Fitting an antibody to a cotton transcription factor

A lone tryptophan sits in a helix near the end of our target, a transcription factor from Gossypium, and an antibody Fv is modelled against that helix. Nobody has measured binding here: every structure and outcome is a computed prediction.

Target sequence: MDNQSTTTLEEVAAARPSNSSSAATARISDLQLDVKVMGNNDVMIRVQSENVNYPGARLMSALRDLEFQVHHASMSCVNGLMLQDIVAKIPYGLTTEEAIKSALLWKLQQ

Starting antibody: VH: EVTLKESGPALVKPTQTLTLTCTFSGFPPTKLLTMVGWIRQPPGKALEWLANISEAGVIVYNPSLKNRLTISKDTSKNQVVLTMTNMDPVDTATYYCARESPRATAVWGQGTMVTVSS VL: DIQMTQSPSSLSASVGDRVTITCLASEDINNNLAWYQQKPGKAPKLLIYAADNLESGVPSRFSGSGSGTDYTLTISSLQPEDFATYYCQQTDSFTRTFGGGTKVEIK

H: and L: mark the antibody's heavy and light chains, and target residues have no prefix. Numbering runs sequentially along each chain.

At the start, H:M35, H:P102 and L:F94 surround the tryptophan, W106. CDR-H2 meets E98 and A99 further back along the helix, while CDR-H3 and the light chain hold the terminal Q110. This design is the current lead until a mutant beats it.

With P to M at position H:102, D to L at position L:92 and R to E at position L:96, is the prediction better, worse or a tie? Worse. In the lead, H:P102 rests against W106, Q109 and Q110, the L:D92 backbone hydrogen-bonds to K107, and L:R96 grazes W106 and Q110. Leucine removes a negative charge near D65, but the mutant cannot be placed reliably, and no single mutation can be blamed.

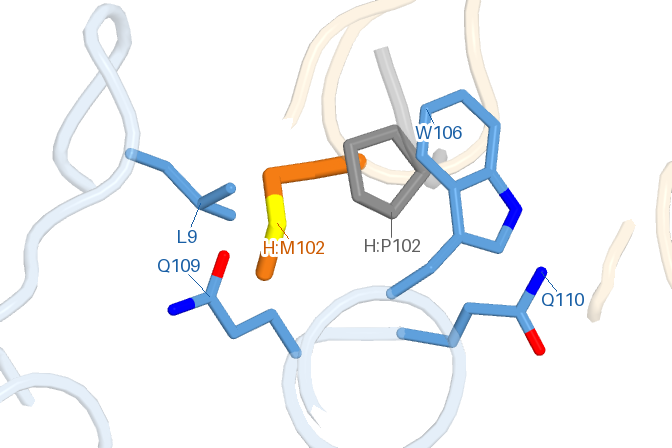
P to M at position H:102 is laid onto the lead's pose, with the old side chain gray, the new one orange and the target's L9, W106, Q109 and Q110 blue. Here and below, any dashes link polar atoms that lie close in one sampled model; the text counts only contacts that most of the models share.

Is predicted binding worse with L to V at position H:33, A to G at position H:56 and R to Q at position H:103? No, it is better, and this becomes the current lead. The antibody shifts. In CDR-H1, H:V33 keeps L105, adds W106 and hydrogen-bonds to Q109 through its backbone. H:G56 trades alanine's contact with E98 for a backbone-to-backbone hydrogen bond with A99. H:Q103 stays against Q110 but lacks arginine's bond to Q109.

Elsewhere, the H:K31 backbone bonds to Q109 and L:R96 settles onto W106, while the hold on Q110 loosens. Smaller side chains may let the loops approach the helix, though their separate effects are unknown.

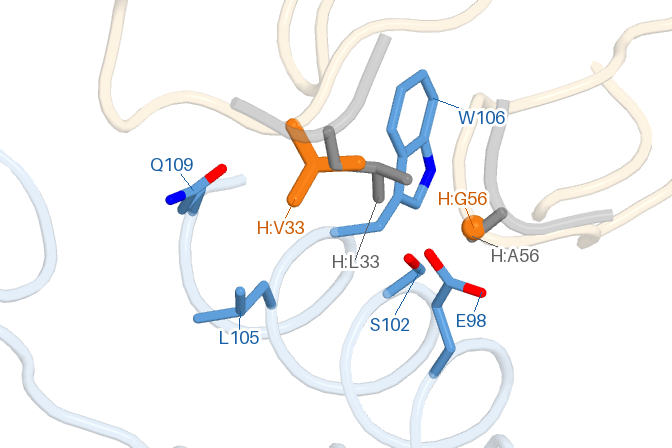
L to V at position H:33 and A to G at position H:56 appear with E98, S102, L105, W106 and Q109.

Is N to K at position L:31 expected to raise affinity? No, predicted affinity falls sharply. This CDR-L1 asparagine has no lasting contact with the target, and the mutant has no dependable placement, so the contacts leave the loss unexplained.

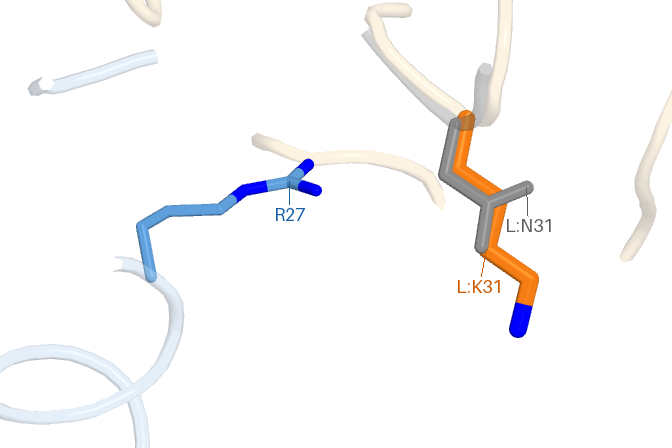
N to K at position L:31 appears with R27.

Relative to the current lead, does R to Y at position L:96 make a tighter or a looser binder? Much looser, as modelled. The CDR-L3 arginine lies against W106, and with tyrosine no convincing complex forms. A flexible, positively charged side chain may suit the tryptophan's electron-rich ring better than a stiff aromatic one.

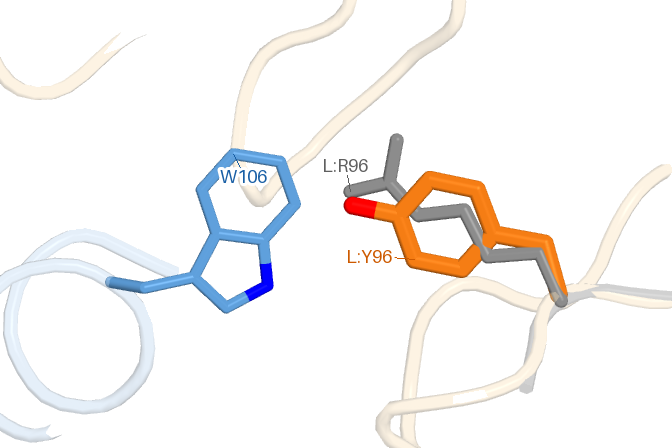
R to Y at position L:96 is shown beside W106.

Could you say whether T to I at position H:34 loses or gains affinity? It is predicted to lose a great deal. This CDR-H1 threonine only brushes W106, and the mutant's placement is uncertain. Replacing its hydroxyl with hydrocarbon might disturb the neighbouring H:V33 and H:M35, which both meet that ring.

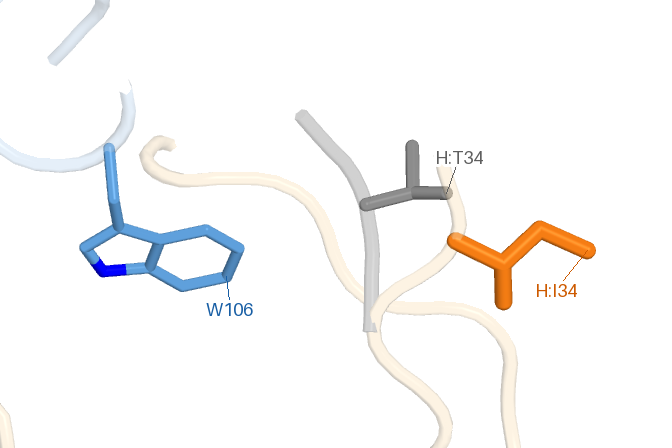
T to I at position H:34 is drawn with W106.

How is binding affected by F to L at position L:94? Hardly at all in the prediction, so the lead keeps phenylalanine. Its ring reaches from CDR-L3 to L66, A103, W106 and K107, whereas leucine retains only W106. New heavy-chain contacts with A23 and A24 may make up the difference.

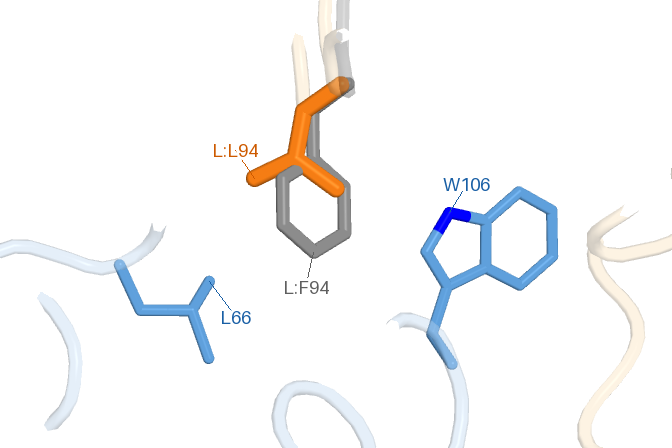
F to L at position L:94 appears with L66 and W106.

Would you tag F to R at position L:94 as better, worse or a tie? Worse, by a wide computed margin, and without a reliable pose. Since leucine is tolerated here, the likely trouble is putting a charge between the nonpolar L66 and W106, close to the positive K107.

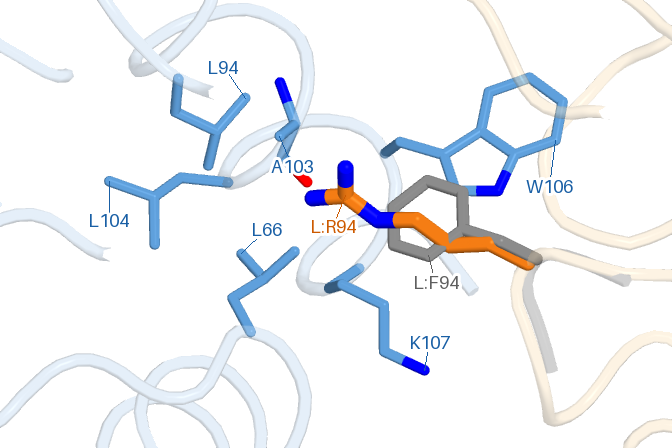
F to R at position L:94 is shown among L66, L94, A103, L104, W106 and K107.

Does S to T at position H:54 bind worse than the current lead? Yes, it is predicted to. The CDR-H2 serine lightly touches S102. Threonine loses that touch, the antibody shifts, and the bond between H:G56 and A99 disappears. Perhaps the added methyl group keeps the loop from lying close to the helix.

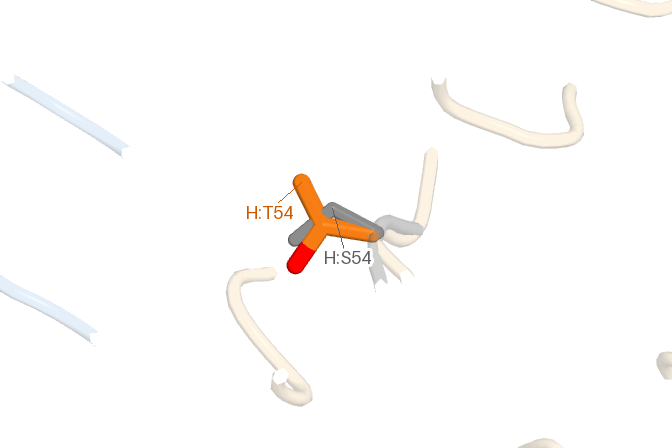
S to T at position H:54 is shown with no target residue near enough to draw.

Do Q to R at position H:103, N to L at position L:32 and R to Y at position L:96 together improve affinity? No, they reduce computed affinity. H:R103 meets Q110 as glutamine does, and L:L32 makes fuller contact there than asparagine, but L:Y96 only skims W106. H:S54 gains a bond to S102 while H:G56 loses its bond to A99. Tyrosine is a plausible culprit, given its effect alone, although the loss here is smaller.

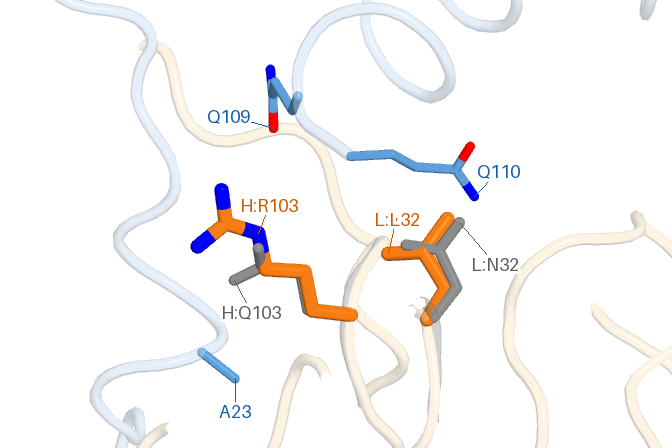
Q to R at position H:103 and N to L at position L:32 appear with A23, Q109 and Q110.

Is binding tighter or looser with N to D at position L:53, F to I at position L:94 and R to Y at position L:96? Far looser, by prediction, with no trustworthy pose. L:N53 in CDR-L2 makes no regular contact, but the other mutations both replace partners of W106. Tyrosine alone could account for the loss, so we learn little about aspartate or isoleucine.

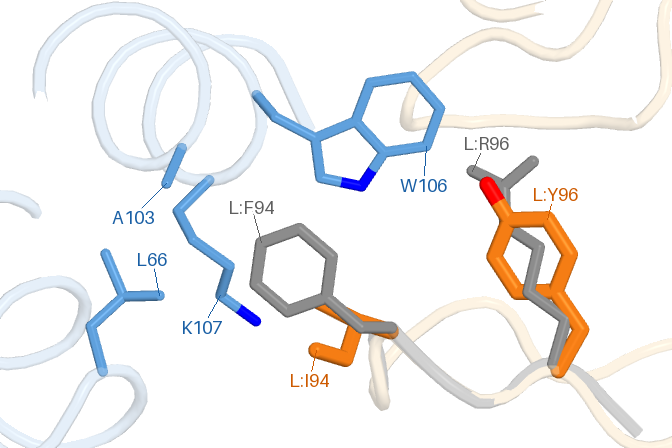
F to I at position L:94 and R to Y at position L:96 appear with L66, A103, W106 and K107.

Does E to R at position H:55 lose or gain affinity? It loses heavily in the model, which cannot settle on a complex. The CDR-H2 glutamate only grazes E98. Reversing its charge might seem attractive beside an acidic residue, and so faint a contact does not explain the result.

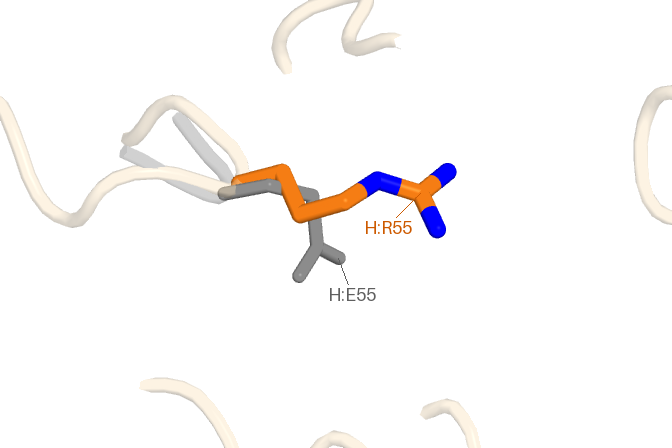
E to R at position H:55 is shown with no target residue within drawing range.

How does binding respond to S to T at position H:101? Positively, as predicted, and the mutant becomes the current lead. The CDR-H3 serine brushes W106, while threonine brushes both W106 and A23 as the antibody shifts. Its extra methyl may fill a small gap, though such light contacts are thin evidence.

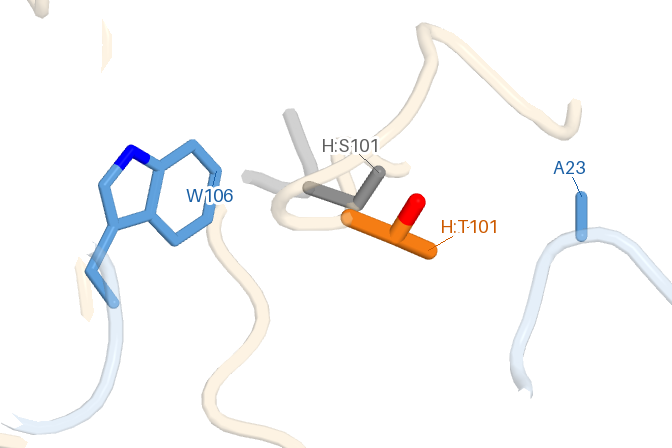
S to T at position H:101 is drawn with A23 and W106.

Is M to I at position H:35 better, worse or a tie? Far worse in the prediction. Methionine lies against W106 from CDR-H1, and the mutant has no clear binding pose. Both side chains are hydrophobic, so shape probably matters: the shorter, branched isoleucine may be unable to follow the ring.

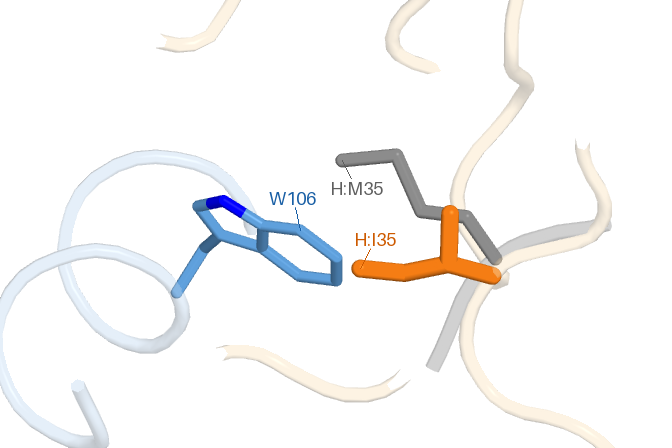
M to I at position H:35 is shown beside W106.

Does V to F at position H:58 bind worse than the current lead? No, it is predicted to bind better, and it takes over as lead. From CDR-H2, valine contacts A99, S102 and A103. Phenylalanine keeps both alanines and reaches the target's L66 and L94, while H:S54 hydrogen-bonds to S102 in the adjusted pose. The ring seems to cover a hydrophobic patch that valine is too short to span.

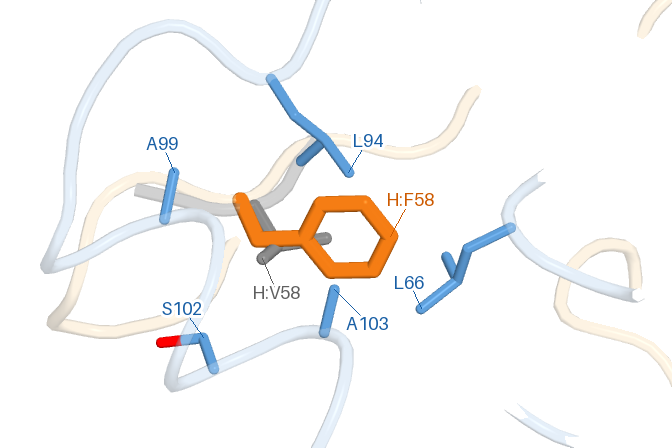
V to F at position H:58 appears with L66, L94, A99, S102 and A103.

Is affinity raised by T to I at position H:34, P to Y at position H:102 and S to G at position L:56? No, modelled affinity drops steeply. The antibody sits differently, with H:Y102 against K36 instead of W106, Q109 and Q110. The light touches of H:T34 on W106 and L:S56 on S22 vanish. Isoleucine is already damaging alone, so tyrosine cannot take all the blame.

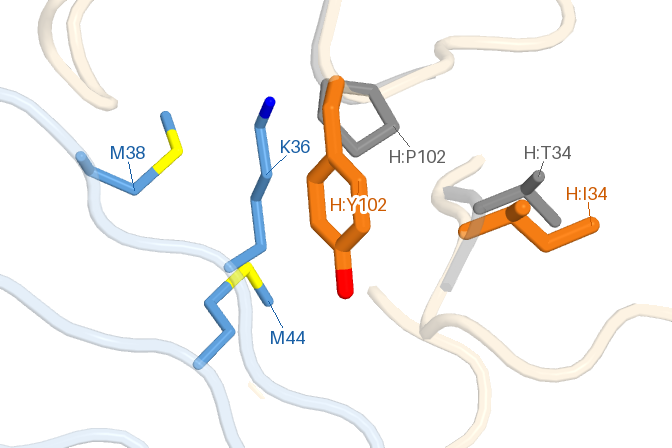
P to Y at position H:102 and T to I at position H:34 appear with K36, M38 and M44.

Does P to W at position H:102 give a tighter or a looser binder? A much looser one is predicted. The antibody again sits differently, exchanging proline's contacts with W106, Q109 and Q110 for K36. Every mutant replacing this proline fares worse, suggesting that its compact ring both fits the helix end and shapes CDR-H3.

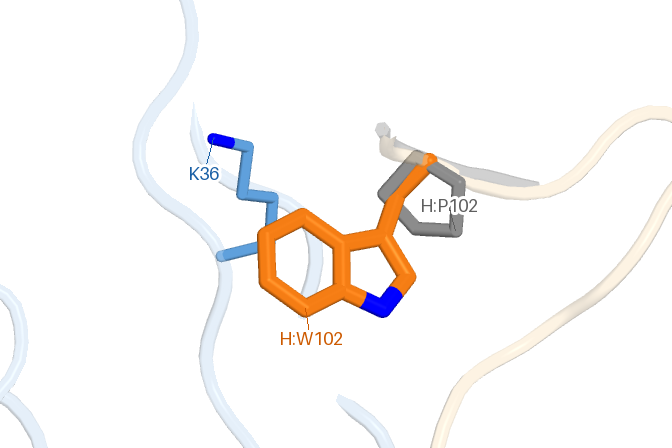
P to W at position H:102 is drawn with K36.

Can you tell whether affinity is lost or gained with P to L at position H:28, L to V at position H:32 and G to R at position H:56? Much is predicted to be lost. In a shifted pose, H:L28 picks up A24, but H:V32 gives up A24 and A26, keeping Q109. H:R56 meets E98 and S102, forfeits glycine's bond to A99 and brings its charge near K101. Bulk and repulsion there may contribute, but no mutant tests arginine alone.

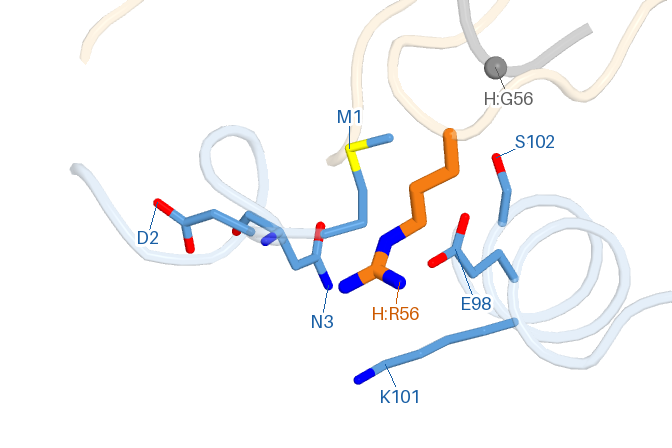
G to R at position H:56 appears with M1, D2, N3, E98, K101 and S102.

The best design overall carries H:V33, H:G56, H:F58, H:T101 and H:Q103 with an unchanged light chain, and is predicted to bind far better than the start, through a confidently modelled interface.

Its sequence is: VH: EVTLKESGPALVKPTQTLTLTCTFSGFPPTKLVTMVGWIRQPPGKALEWLANISEGGFIVYNPSLKNRLTISKDTSKNQVVLTMTNMDPVDTATYYCARETPQATAVWGQGTMVTVSS VL: DIQMTQSPSSLSASVGDRVTITCLASEDINNNLAWYQQKPGKAPKLLIYAADNLESGVPSRFSGSGSGTDYTLTISSLQPEDFATYYCQQTDSFTRTFGGGTKVEIK

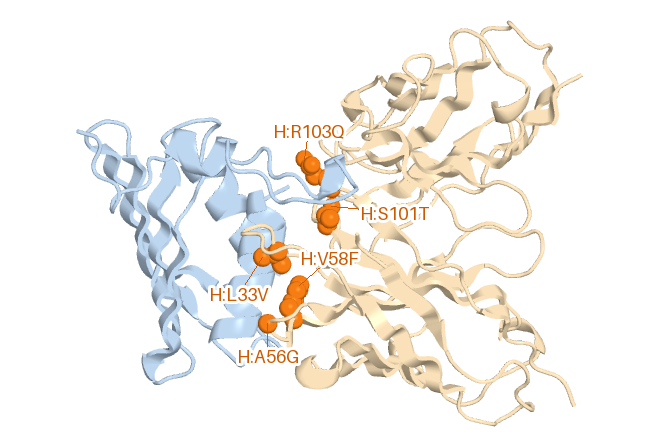
The whole final complex shows the target in pale blue, the antibody in pale orange and the side chains that differ from the start as orange spheres.

What, then, does this target want? The predictions favor a close fit around W106: small, nonpolar H:V33, flexible H:M35, compact H:P102, positively charged L:R96, and a hydrophobic phenylalanine or leucine at position L:94. Further along the helix, they favor an aromatic ring at position H:58 to reach L66 and L94, with small H:S54 and H:G56 hydrogen-bonding to S102 and A99. Backbone bonds from H:K31, H:V33, L:T91 and L:D92 hold the target's tail, while H:L32, H:T101, L:Y49 and L:E55 meet the stretch from S22 to A26.

They argue against bulk at position H:102, arginine at position L:94, tyrosine at position L:96, isoleucine at position H:34 or H:35, and threonine at position H:54. They also disfavor a new positive charge at position L:31 or H:55, even though those positions scarcely meet the target.